User: How can an antibody grip a surface where greasy strand residues lie beside charged side chains? The target is a bacterial VOC family protein.

Target: MSFESKDTAAREGKGGGLQINPYLFFNGNCEAAFTYYAEILGGTIVAMLPHEGTPAAEQVPAEWLGKVLHAKLKIGDQFLMASDAPPGRFAPPQGFSVNINIESPQEAERIFEALAKDGKVTMPIGQTFWALRFGMLVDQFGTPWMINCQEAS

Starting antibody Fv: VH: QVHLEESGGGLVKPGGSLRLSCVASGFSFRFLVISWIRQAPGKGLEWLSYIYTGIPSPSNADSMKGRFTISRDNARSSLYLQVHSLRVEDTAVYYCARESYDLSSEVWYFEHWGQGTLVTVSS VL: QSALTQPPSASGTPGQRVTISCSGSSSNLGSSYVHWYQQLPGTAPKLLIYSNNKRASGVPDRFSGSRSGTSASLAISGLRSEDEADYYCAATESDEPRAVFGTGTKVTVL

This is the structural model for those sequences.
């Protein structure tokens, strides 16, 4: 392996290589979820790979071969990652939220309403003592989100 | 096995148009990146454009800025390249290629190629 | 777009080692990886090496790739008459399926 294949500007722009990316698990609907997130958040799906044709195919039943082994969604310089958990291995995500920071109250409301469609609002979006807009939801695919809009500092 | 087959080439006069087709078989047409690449006689390879199949694609194909329009028909496992305002320098063999993604390096590469279809632009 | 630079030709006798260079600059090889394709006369290109140094399925281990900075190299050891072909490098950036090709190298087996 050679890291010499990257130029200096790419390294400097990415802070030396360490990245923290959410990795989400779905129960067979990863493709639909990531397609929807790309539309709402203005992102690009840079990878969407099924189990079929990979070594992972031996670890799933035949009806899961078309389900997502790995997906990667680019939003600006950031990434979300996901897969469809094998049958029987899925658990709804708990104990965290994917947080979206937005400077525009109008964009915060738009994104909140779009993600909340056919989902569950756990805290309606509105002004709080710390934020111009804040809200919490679980979307139709089971992903917990937090929308936080504060003034640009 | 994975097969890609191009068609739609032929002799066309300058200023004409052609629609090239790429039909995929031997794999799911879902979740693919397919590119068009051309090669003028005696010359090297030139990448033209790509499209994601099976998902909404961003408007990122370079052909949309010029004389090429790319589209797909997922039900027929087909990708199309519409070439407008053909010029003599567009004479080439046109290939479609399925790209694969290397998870460890996070890059795409052209793993499977069709046999090509010849477009000749001549008056 | 600027093509990647390759020597126009290379030659060797059977059994020899032939090396093909592929050169770019940081502006066209920035955060990209290099792949190698073989094109036999009258045929479509075929993948040999991807991601700088990984052999495609079915490619003999006498083909190898390497990368240093803005340069890449394909080596063919134990040269055989069936290796007479055109060879192209290509560069793709991380998470972008767009590519730029090298100018091509014709390998002749003497």
């Amino acid at each position: 392996m050679s890291f010499e294949s990257k130029d200096t500007a790419a390294r400097e722009g990415k802070g030396g290589g360490l990245q923290i990316n959410p990795y989400l698990f779905f129960n067979g609907n990863c493709e639909a979820a990531f397609t929807y997130y790309a539309e709402i958040l203005g992102g690009t799906i840079v990878a969407m790979l099924p189990h079929e044709g990979t070594p992972a195919a031996e670890q799933v039943p035949a009806e899961w071969l078309g389900k997502v082994l790995h997906a990667k969604l680019k939003i600006g310089d950031q990434f979300l990652m996901a897969s469809d958990a094998p049958p029987g291995r899925f658990a709804p995500p708990q104990g965290f939220s994917v947080n979206i920071n937005i400077e525009s109250p109008q964009e915060a409301e738009r994104i909140f309403e779009a993600l909340a469609k056919d989902g569950k609002v756990t805290m309606p979006i509105g002004q709080t003592f710390w934020a111009l807009r804040f809200g919490m939801l679980v979307d139709q695919f089971g992903t917990p989100w937090m929308i936080n809009c504060q003034e640009a500092s | 096995q994975v097969h890609l087959e191009e068609s739609g080439g032929g002799l066309v006069k300058p200023g004409g148009s052609l629609r090239l087709s790429c039909v995929a078989s031997g794999f799911s047409f879902r979740f693919l990146v397919i590119s068009w690449i051309r090669q003028a006689p005696g010359k090297g390879l030139e990448w033209l454009s790509y499209i994601y199949t099976g998902i909404p694609s961003p408007s990122n194909a370079d052909s949309m800025k010029g004389r090429f329009t790319i589209s797909r028909d997922n039900a027929r496992s087909s990708l199309y390249l519409q070439v407008h305002s053909l010029r003599v320098e567009d004479t080439a063999v046109y290939y479609c290629a399925r790209e694969s993604y290397d998870l460890s390096s996070e890059v795409w590469y052209f793993e499977h190629w069709g046999q090509g279809t010849l477009v000749t632009v001549s008056s | 777009q600027s093509a990647l630079t390759q020597p126009p030709s290379a030659s060797g006798t059977p059994g020899q080692r032939v090396t093909i260079s592929c050169s770019g600059s940081s502006s066209n090889l920035g955060s990209s990886y290099v792949h190698w394709y073989q094109q036999l006369p009258g045929t479509a290109p075929k993948l040999l090496i991807y991601s700088n140094n990984k052999r495609a399925s079915g490619v003999p281990d006498r083909f190898s790739g390497s990368r240093s900075g803005t340069s890449a190299s394909l080596a063919i050891s134990g040269l055989r008459s069936e290796d007479e072909a055109d060879y192209y490098c290509a560069a793709t950036e991380s998470d972008e399926p767009r590519a730029v090709f090298g100018t091509g190298t014709k390998v002749t087996v003497l």

Model: It must cover nonpolar surface while finding partners for the polar groups it buries. All structures and binding changes here are computed, not measured. Numbering runs sequentially along each chain, and the parent is the best design so far.

User: If the parent acquires heavy-chain p.Arg30Lys/p.Leu103Val, which way does binding move?

Model: Sharply downward, the prediction says. Arg30 pairs with target Glu31 and hydrogen-bonds to the target's Gly66 backbone, while Leu103 meets target Leu49 and His70. Shorter replacements may not reach, but the variant has no reliable pose to check.

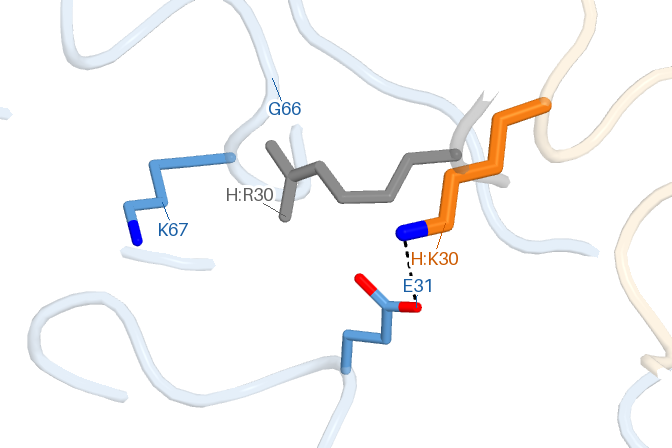
Heavy-chain p.Arg30Lys, old side chain gray and new orange, with target Glu31, Gly66 and Lys67 in blue. Throughout, dashed lines are the polar contacts of just the one model drawn; the text goes by what most predictions agree on, which may be fewer bonds.

User: Rate light-chain p.Ser31Phe/p.Asp95Asn as a modification.

Model: Very harmful to predicted binding. Ser31 only grazes target Asp7, whereas Asp95 touches target Val46 and pairs with Lys72. Losing that charge may matter, though neither substitution is isolated and the pose is uncertain.

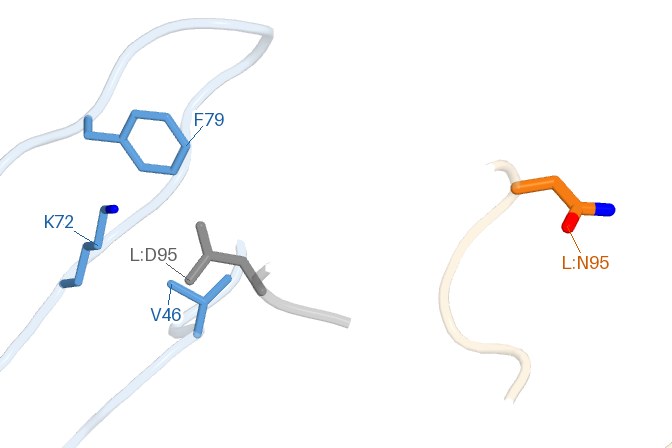
Light-chain p.Asp95Asn overlaid on the parent's pose, near target Val46, Lys72 and Phe79.

User: Explain what light-chain p.Ser31Tyr/p.Ser32Trp/p.Tyr33Asp does.

Model: It greatly impairs modelled binding. Apart from Ser31 brushing target Asp7, these residues make no steady contact. No dependable pose emerges, and the contacts leave the loss unexplained.

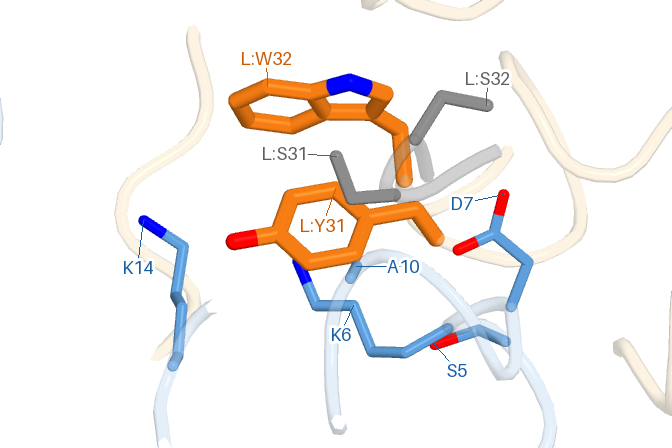
Light-chain p.Ser31Tyr/p.Ser32Trp overlaid on the parent's pose, near target Ser5, Lys6 and Asp7.

User: Is the heavy-chain p.Phe27Lys/p.Gly54Val variant a stronger binder?

Model: Yes, it is predicted stronger and becomes the parent. The pose shifts, position 27 now brushes target Glu52, and Val54 skims target Met48 as well as Glu31. Charge attraction or added nonpolar surface could each help.

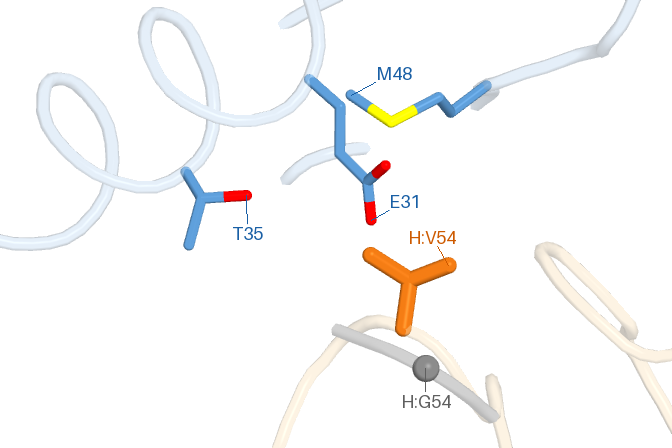
Heavy-chain p.Gly54Val with target Glu31, Thr35 and Met48.

User: Should heavy-chain p.Lys27His/p.Phe31Leu/p.Phe110Pro be considered a downgrade?

Model: No, a predicted upgrade, and it carries forward. Leu31 keeps target Met48 and Pro50 but leaves Glu31, perhaps fitting the nonpolar patch better. His27 still grazes target Glu52, and position 110 makes no steady contact either way. In the shifted pose, heavy-chain Tyr52 bonds to the target's Ala47 backbone and heavy-chain Trp108 gains target Leu49. No single substitution can be credited.

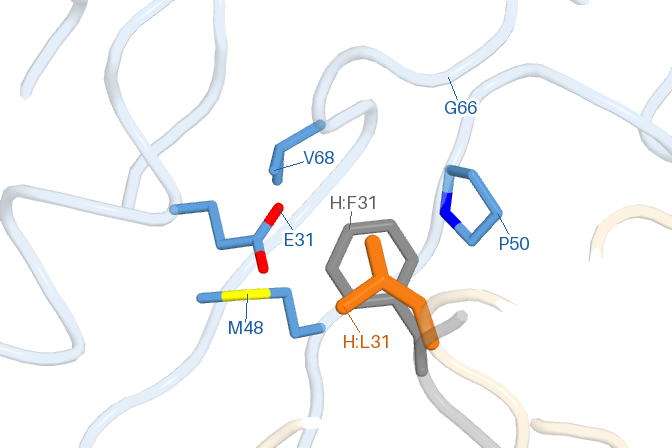
Heavy-chain p.Phe31Leu with target Glu31, Met48 and Pro50.

User: Should light-chain p.Asp95Ser be avoided?

Model: Yes, computed binding drops. Short, neutral serine loses both the salt bridge to target Lys72 and the packing against Val46 and Lys72.

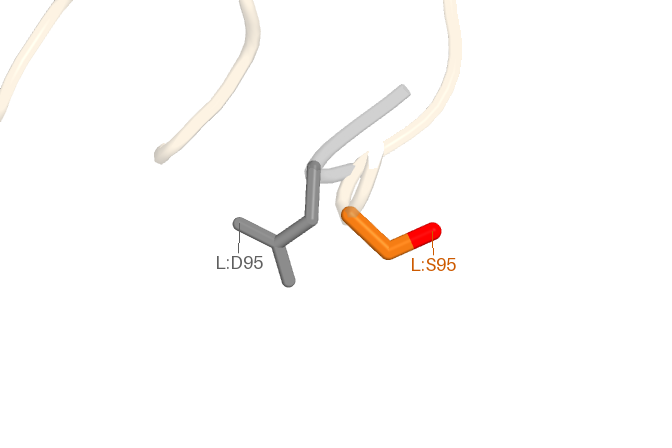
Light-chain p.Asp95Ser, the parent overlaid on the new pose, with no target residue close enough to draw.

User: Suppose the parent acquires light-chain p.Ser26His. Where does binding go?

Model: Probably nowhere; the prediction stays about flat, so the parent stands. Neither residue steadily touches the target. Elsewhere, heavy-chain Ser28 gains a hydrogen bond to target Glu52 while heavy-chain Tyr52 loses its bond to target Ala47.

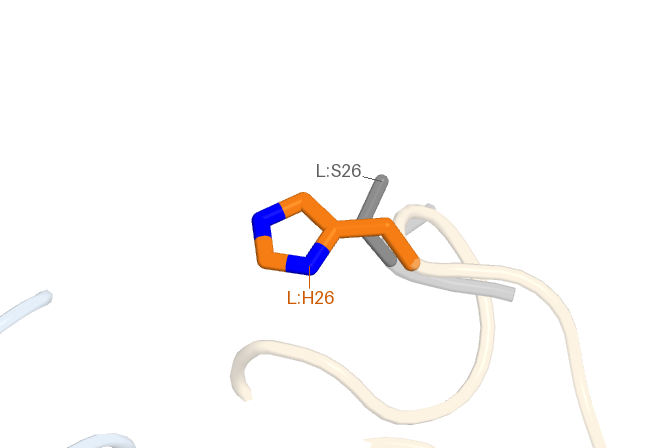
Light-chain p.Ser26His, the parent overlaid on the new pose, with no target residue nearby.

User: How would you rate light-chain p.Asp95Arg?

Model: Harmful, by prediction. Arginine still lies against target Val46 but cannot pair with Lys72. The pose shifts, and heavy-chain Tyr52 and Trp108 lose bonds to the target backbone, though heavy-chain His27 and Ser28 gain contacts. Together with serine, this suggests position 95 needs negative charge.

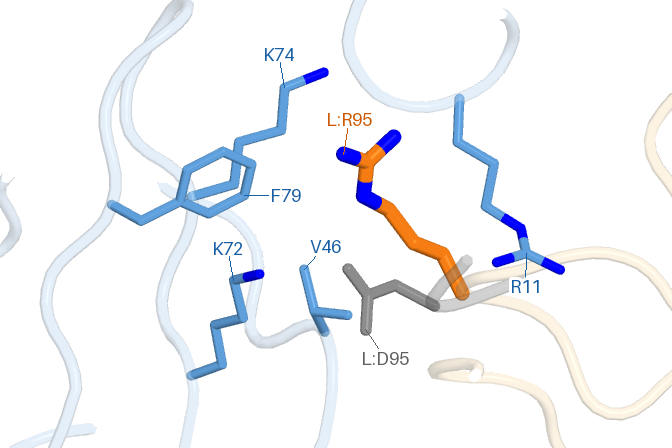
Light-chain p.Asp95Arg with target Val46, Lys72 and Lys74.

User: What does heavy-chain p.Ile55Leu do to binding?

Model: It enhances predicted binding and joins the parent. Leucine keeps target Ile45 and adds Met48, so moving the branch outward may suit this greasy surface. The pose shifts, costing heavy-chain Tyr52 its bond to target Ala47.

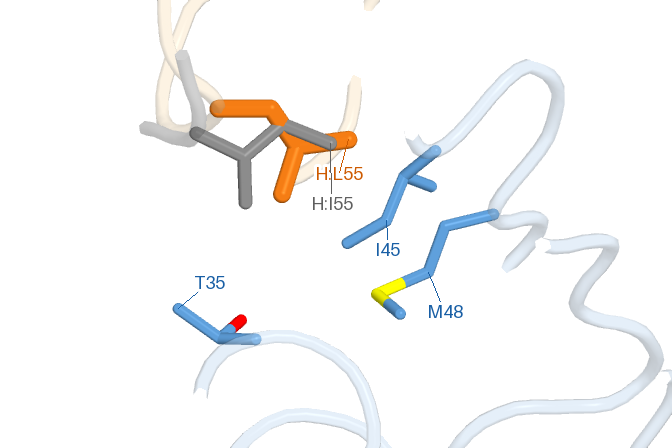
Heavy-chain p.Ile55Leu with target Thr35, Ile45 and Met48.

User: Is the heavy-chain p.Tyr52Thr/light-chain p.Ser94Glu variant stronger?

Model: Yes, it is modelled as stronger, and both substitutions stay. Where serine has no steady contact, Glu94 forms salt bridges with target Lys14 and Lys72. Thr52 gives up tyrosine's bond to the target's Ile45 backbone. As the pose shifts, heavy-chain His27 and Ser28 bond to target Glu52, while heavy-chain Leu55 and Leu103 lose some packing. The new charge pairs plausibly help, but their effect is not isolated.

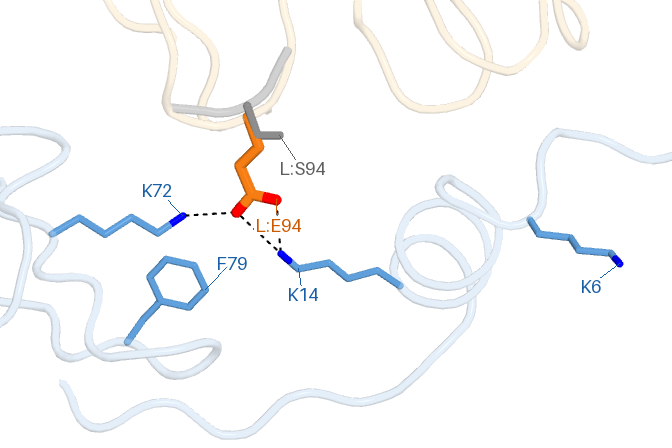
Light-chain p.Ser94Glu with target Lys6, Lys14 and Lys72.

User: Does heavy-chain p.Trp108Gly/light-chain p.Asp95Gly count as a downgrade?

Model: Yes, a large predicted downgrade. Trp108 bonds to the target's Val46 backbone and covers its Ala47 and Leu49; glycine merely brushes the target's N-terminus in a different pose. Gly95 loses the bridge to target Lys72, so two likely anchors vanish together.

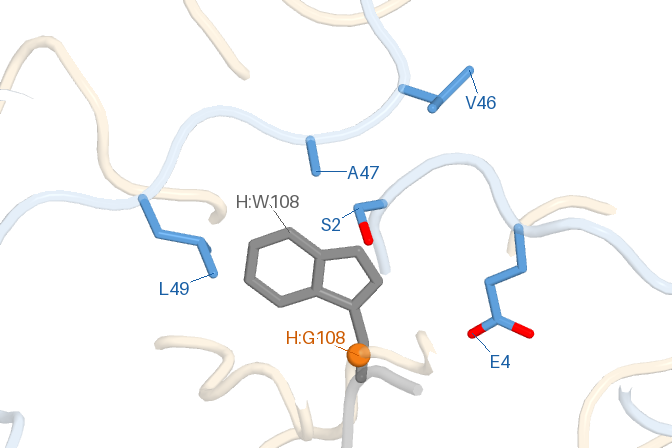
Heavy-chain p.Trp108Gly with target Ser2, Glu4, Val46, Ala47 and Leu49.

User: Should we avoid heavy-chain p.Val54Ile/p.Tyr101Glu/light-chain p.Asp95Asn?

Model: Yes, expected binding falls steeply, with no trustworthy pose. In the parent, Val54 nestles against target Thr35, Ile45 and Met48, Tyr101 covers target Ala47 and Leu49, and Asp95 pairs with target Lys72. Crowding, an acid on nonpolar surface and a lost salt bridge are all possible causes.

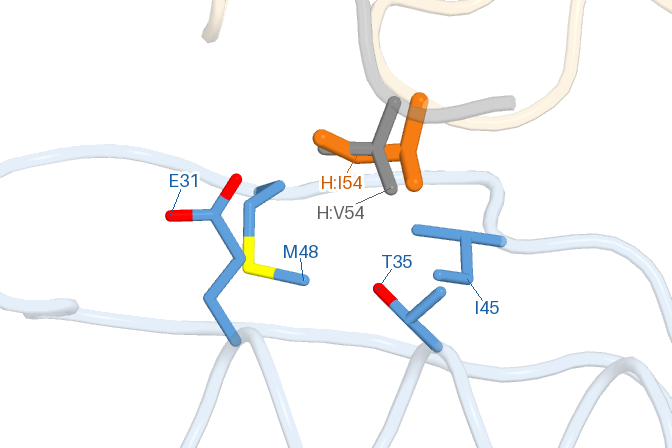
Heavy-chain p.Val54Ile with target Thr35, Ile45 and Met48.

User: With light-chain p.Ser26Gly, which direction would binding move?

Model: Probably neither; it is computed to stay about level, and serine remains. Ser26 now hydrogen-bonds to the target's Ser5 backbone. Glycine loses that bond, which therefore seems dispensable.

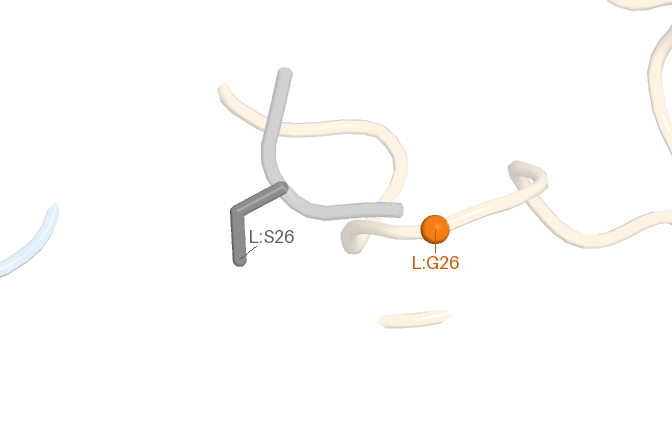
Light-chain p.Ser26Gly, the parent overlaid on the new pose, with no target residue in range.

User: Rate heavy-chain p.Leu31Ile/light-chain p.Gly30Glu.

Model: Severely harmful, the prediction suggests. Ile31 keeps target Met48 and Pro50 and adds Glu31. Gly30 grazes target Glu12, but Glu30 makes no steady contact, perhaps through repulsion. The pose shifts, rearranging contacts at heavy-chain His27 and taking heavy-chain Val54 off target Thr35 and Ile45. Either substitution could be responsible.

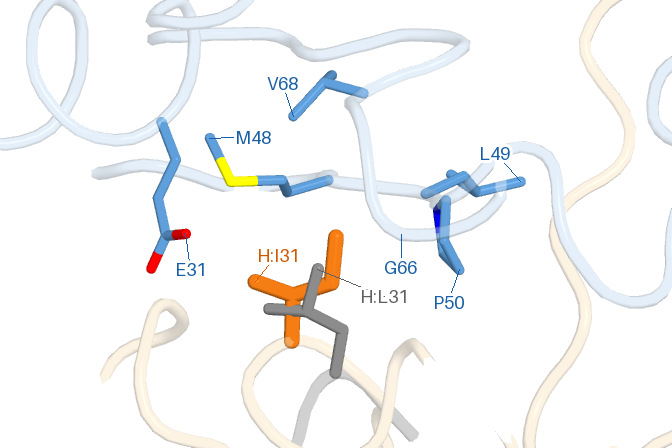
Heavy-chain p.Leu31Ile with target Glu31, Met48 and Pro50.

User: Explain the effect of heavy-chain p.Tyr101Asn/light-chain p.Glu94Phe.

Model: It strongly impairs predicted binding. Asn101 keeps target Leu49 but loses Ala47, and Phe94 trades both lysine salt bridges for a glancing touch on target Arg11. Packing gained elsewhere in the shifted pose apparently cannot compensate.

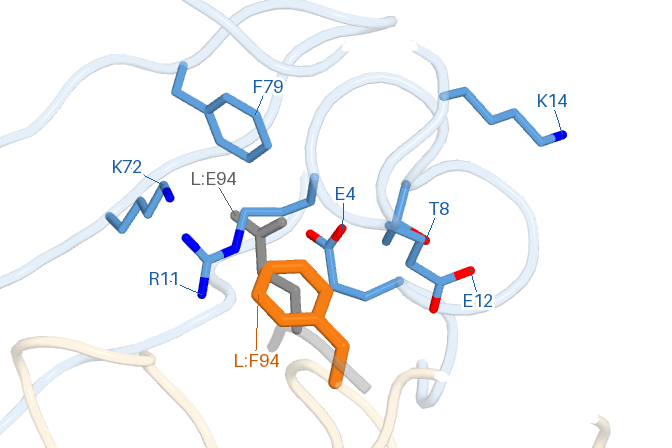
Light-chain p.Glu94Phe with target Arg11, Lys14 and Lys72.

User: Does heavy-chain p.Leu103Gln/p.Trp108Tyr make a stronger binder?

Model: No, it is predicted weaker. Gln103 still meets target His70. Tyr108 preserves the bond to the target's Val46 backbone but uncovers its Ala47 and Leu49, and the shifted pose takes heavy-chain Val54 and Leu55 off target Thr35. The smaller ring may be the cause, though glutamine could contribute.

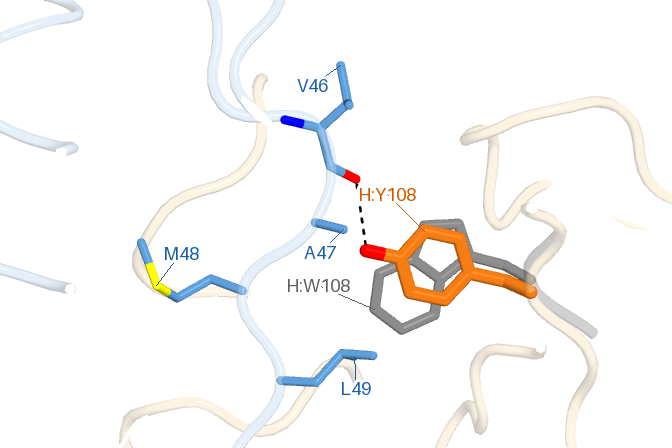
Heavy-chain p.Trp108Tyr with target Val46, Ala47 and Leu49.

User: Which design is best overall?

Model: The one carrying heavy-chain p.Phe27His/p.Phe31Leu/p.Tyr52Thr/p.Gly54Val/p.Ile55Leu/p.Phe110Pro and light-chain p.Ser94Glu. It is predicted to bind far better than the start, with a confidently modelled interface.

Final design: VH: QVHLEESGGGLVKPGGSLRLSCVASGHSFRLLVISWIRQAPGKGLEWLSYITTVLPSPSNADSMKGRFTISRDNARSSLYLQVHSLRVEDTAVYYCARESYDLSSEVWYPEHWGQGTLVTVSS VL: QSALTQPPSASGTPGQRVTISCSGSSSNLGSSYVHWYQQLPGTAPKLLIYSNNKRASGVPDRFSGSRSGTSASLAISGLRSEDEADYYCAATEEDEPRAVFGTGTKVTVL

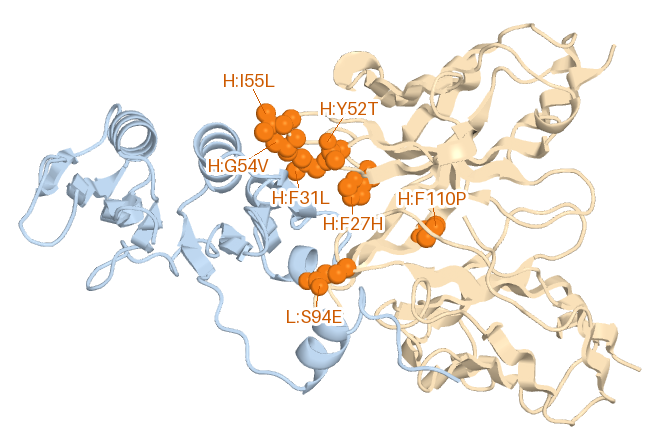
The final complex, target pale blue and binder pale orange, with changed side chains as orange spheres.

User: What does this target want from a binder?

Model: The predictions favor nonpolar cover for the target strand from Ile45 to Pro50, supplied by aliphatic Leu31 and Val54 and aromatic Tyr101 and Trp108 on the heavy chain, with Trp108 also bonding to the backbone. Alongside, heavy-chain Leu55 rests on target Thr35 and Glu39, and heavy-chain Leu103 on target His70.

Around that core they favor complementary polar groups. Light-chain Glu93, Glu94 and Asp95 and heavy-chain Glu106 face the target's basic Arg11, Lys14 and Lys72. Heavy-chain Arg30 pairs with target Glu31, and heavy-chain His27 and Ser28 hydrogen-bond to target Glu52.

The clearest thing to avoid is removing the acid at light-chain 95. Shrinking heavy-chain Tyr101 or Trp108, replacing light-chain Glu94, or adding bulk at light-chain 31 and 32 also looks unfavorable, though that evidence comes only from combined substitutions.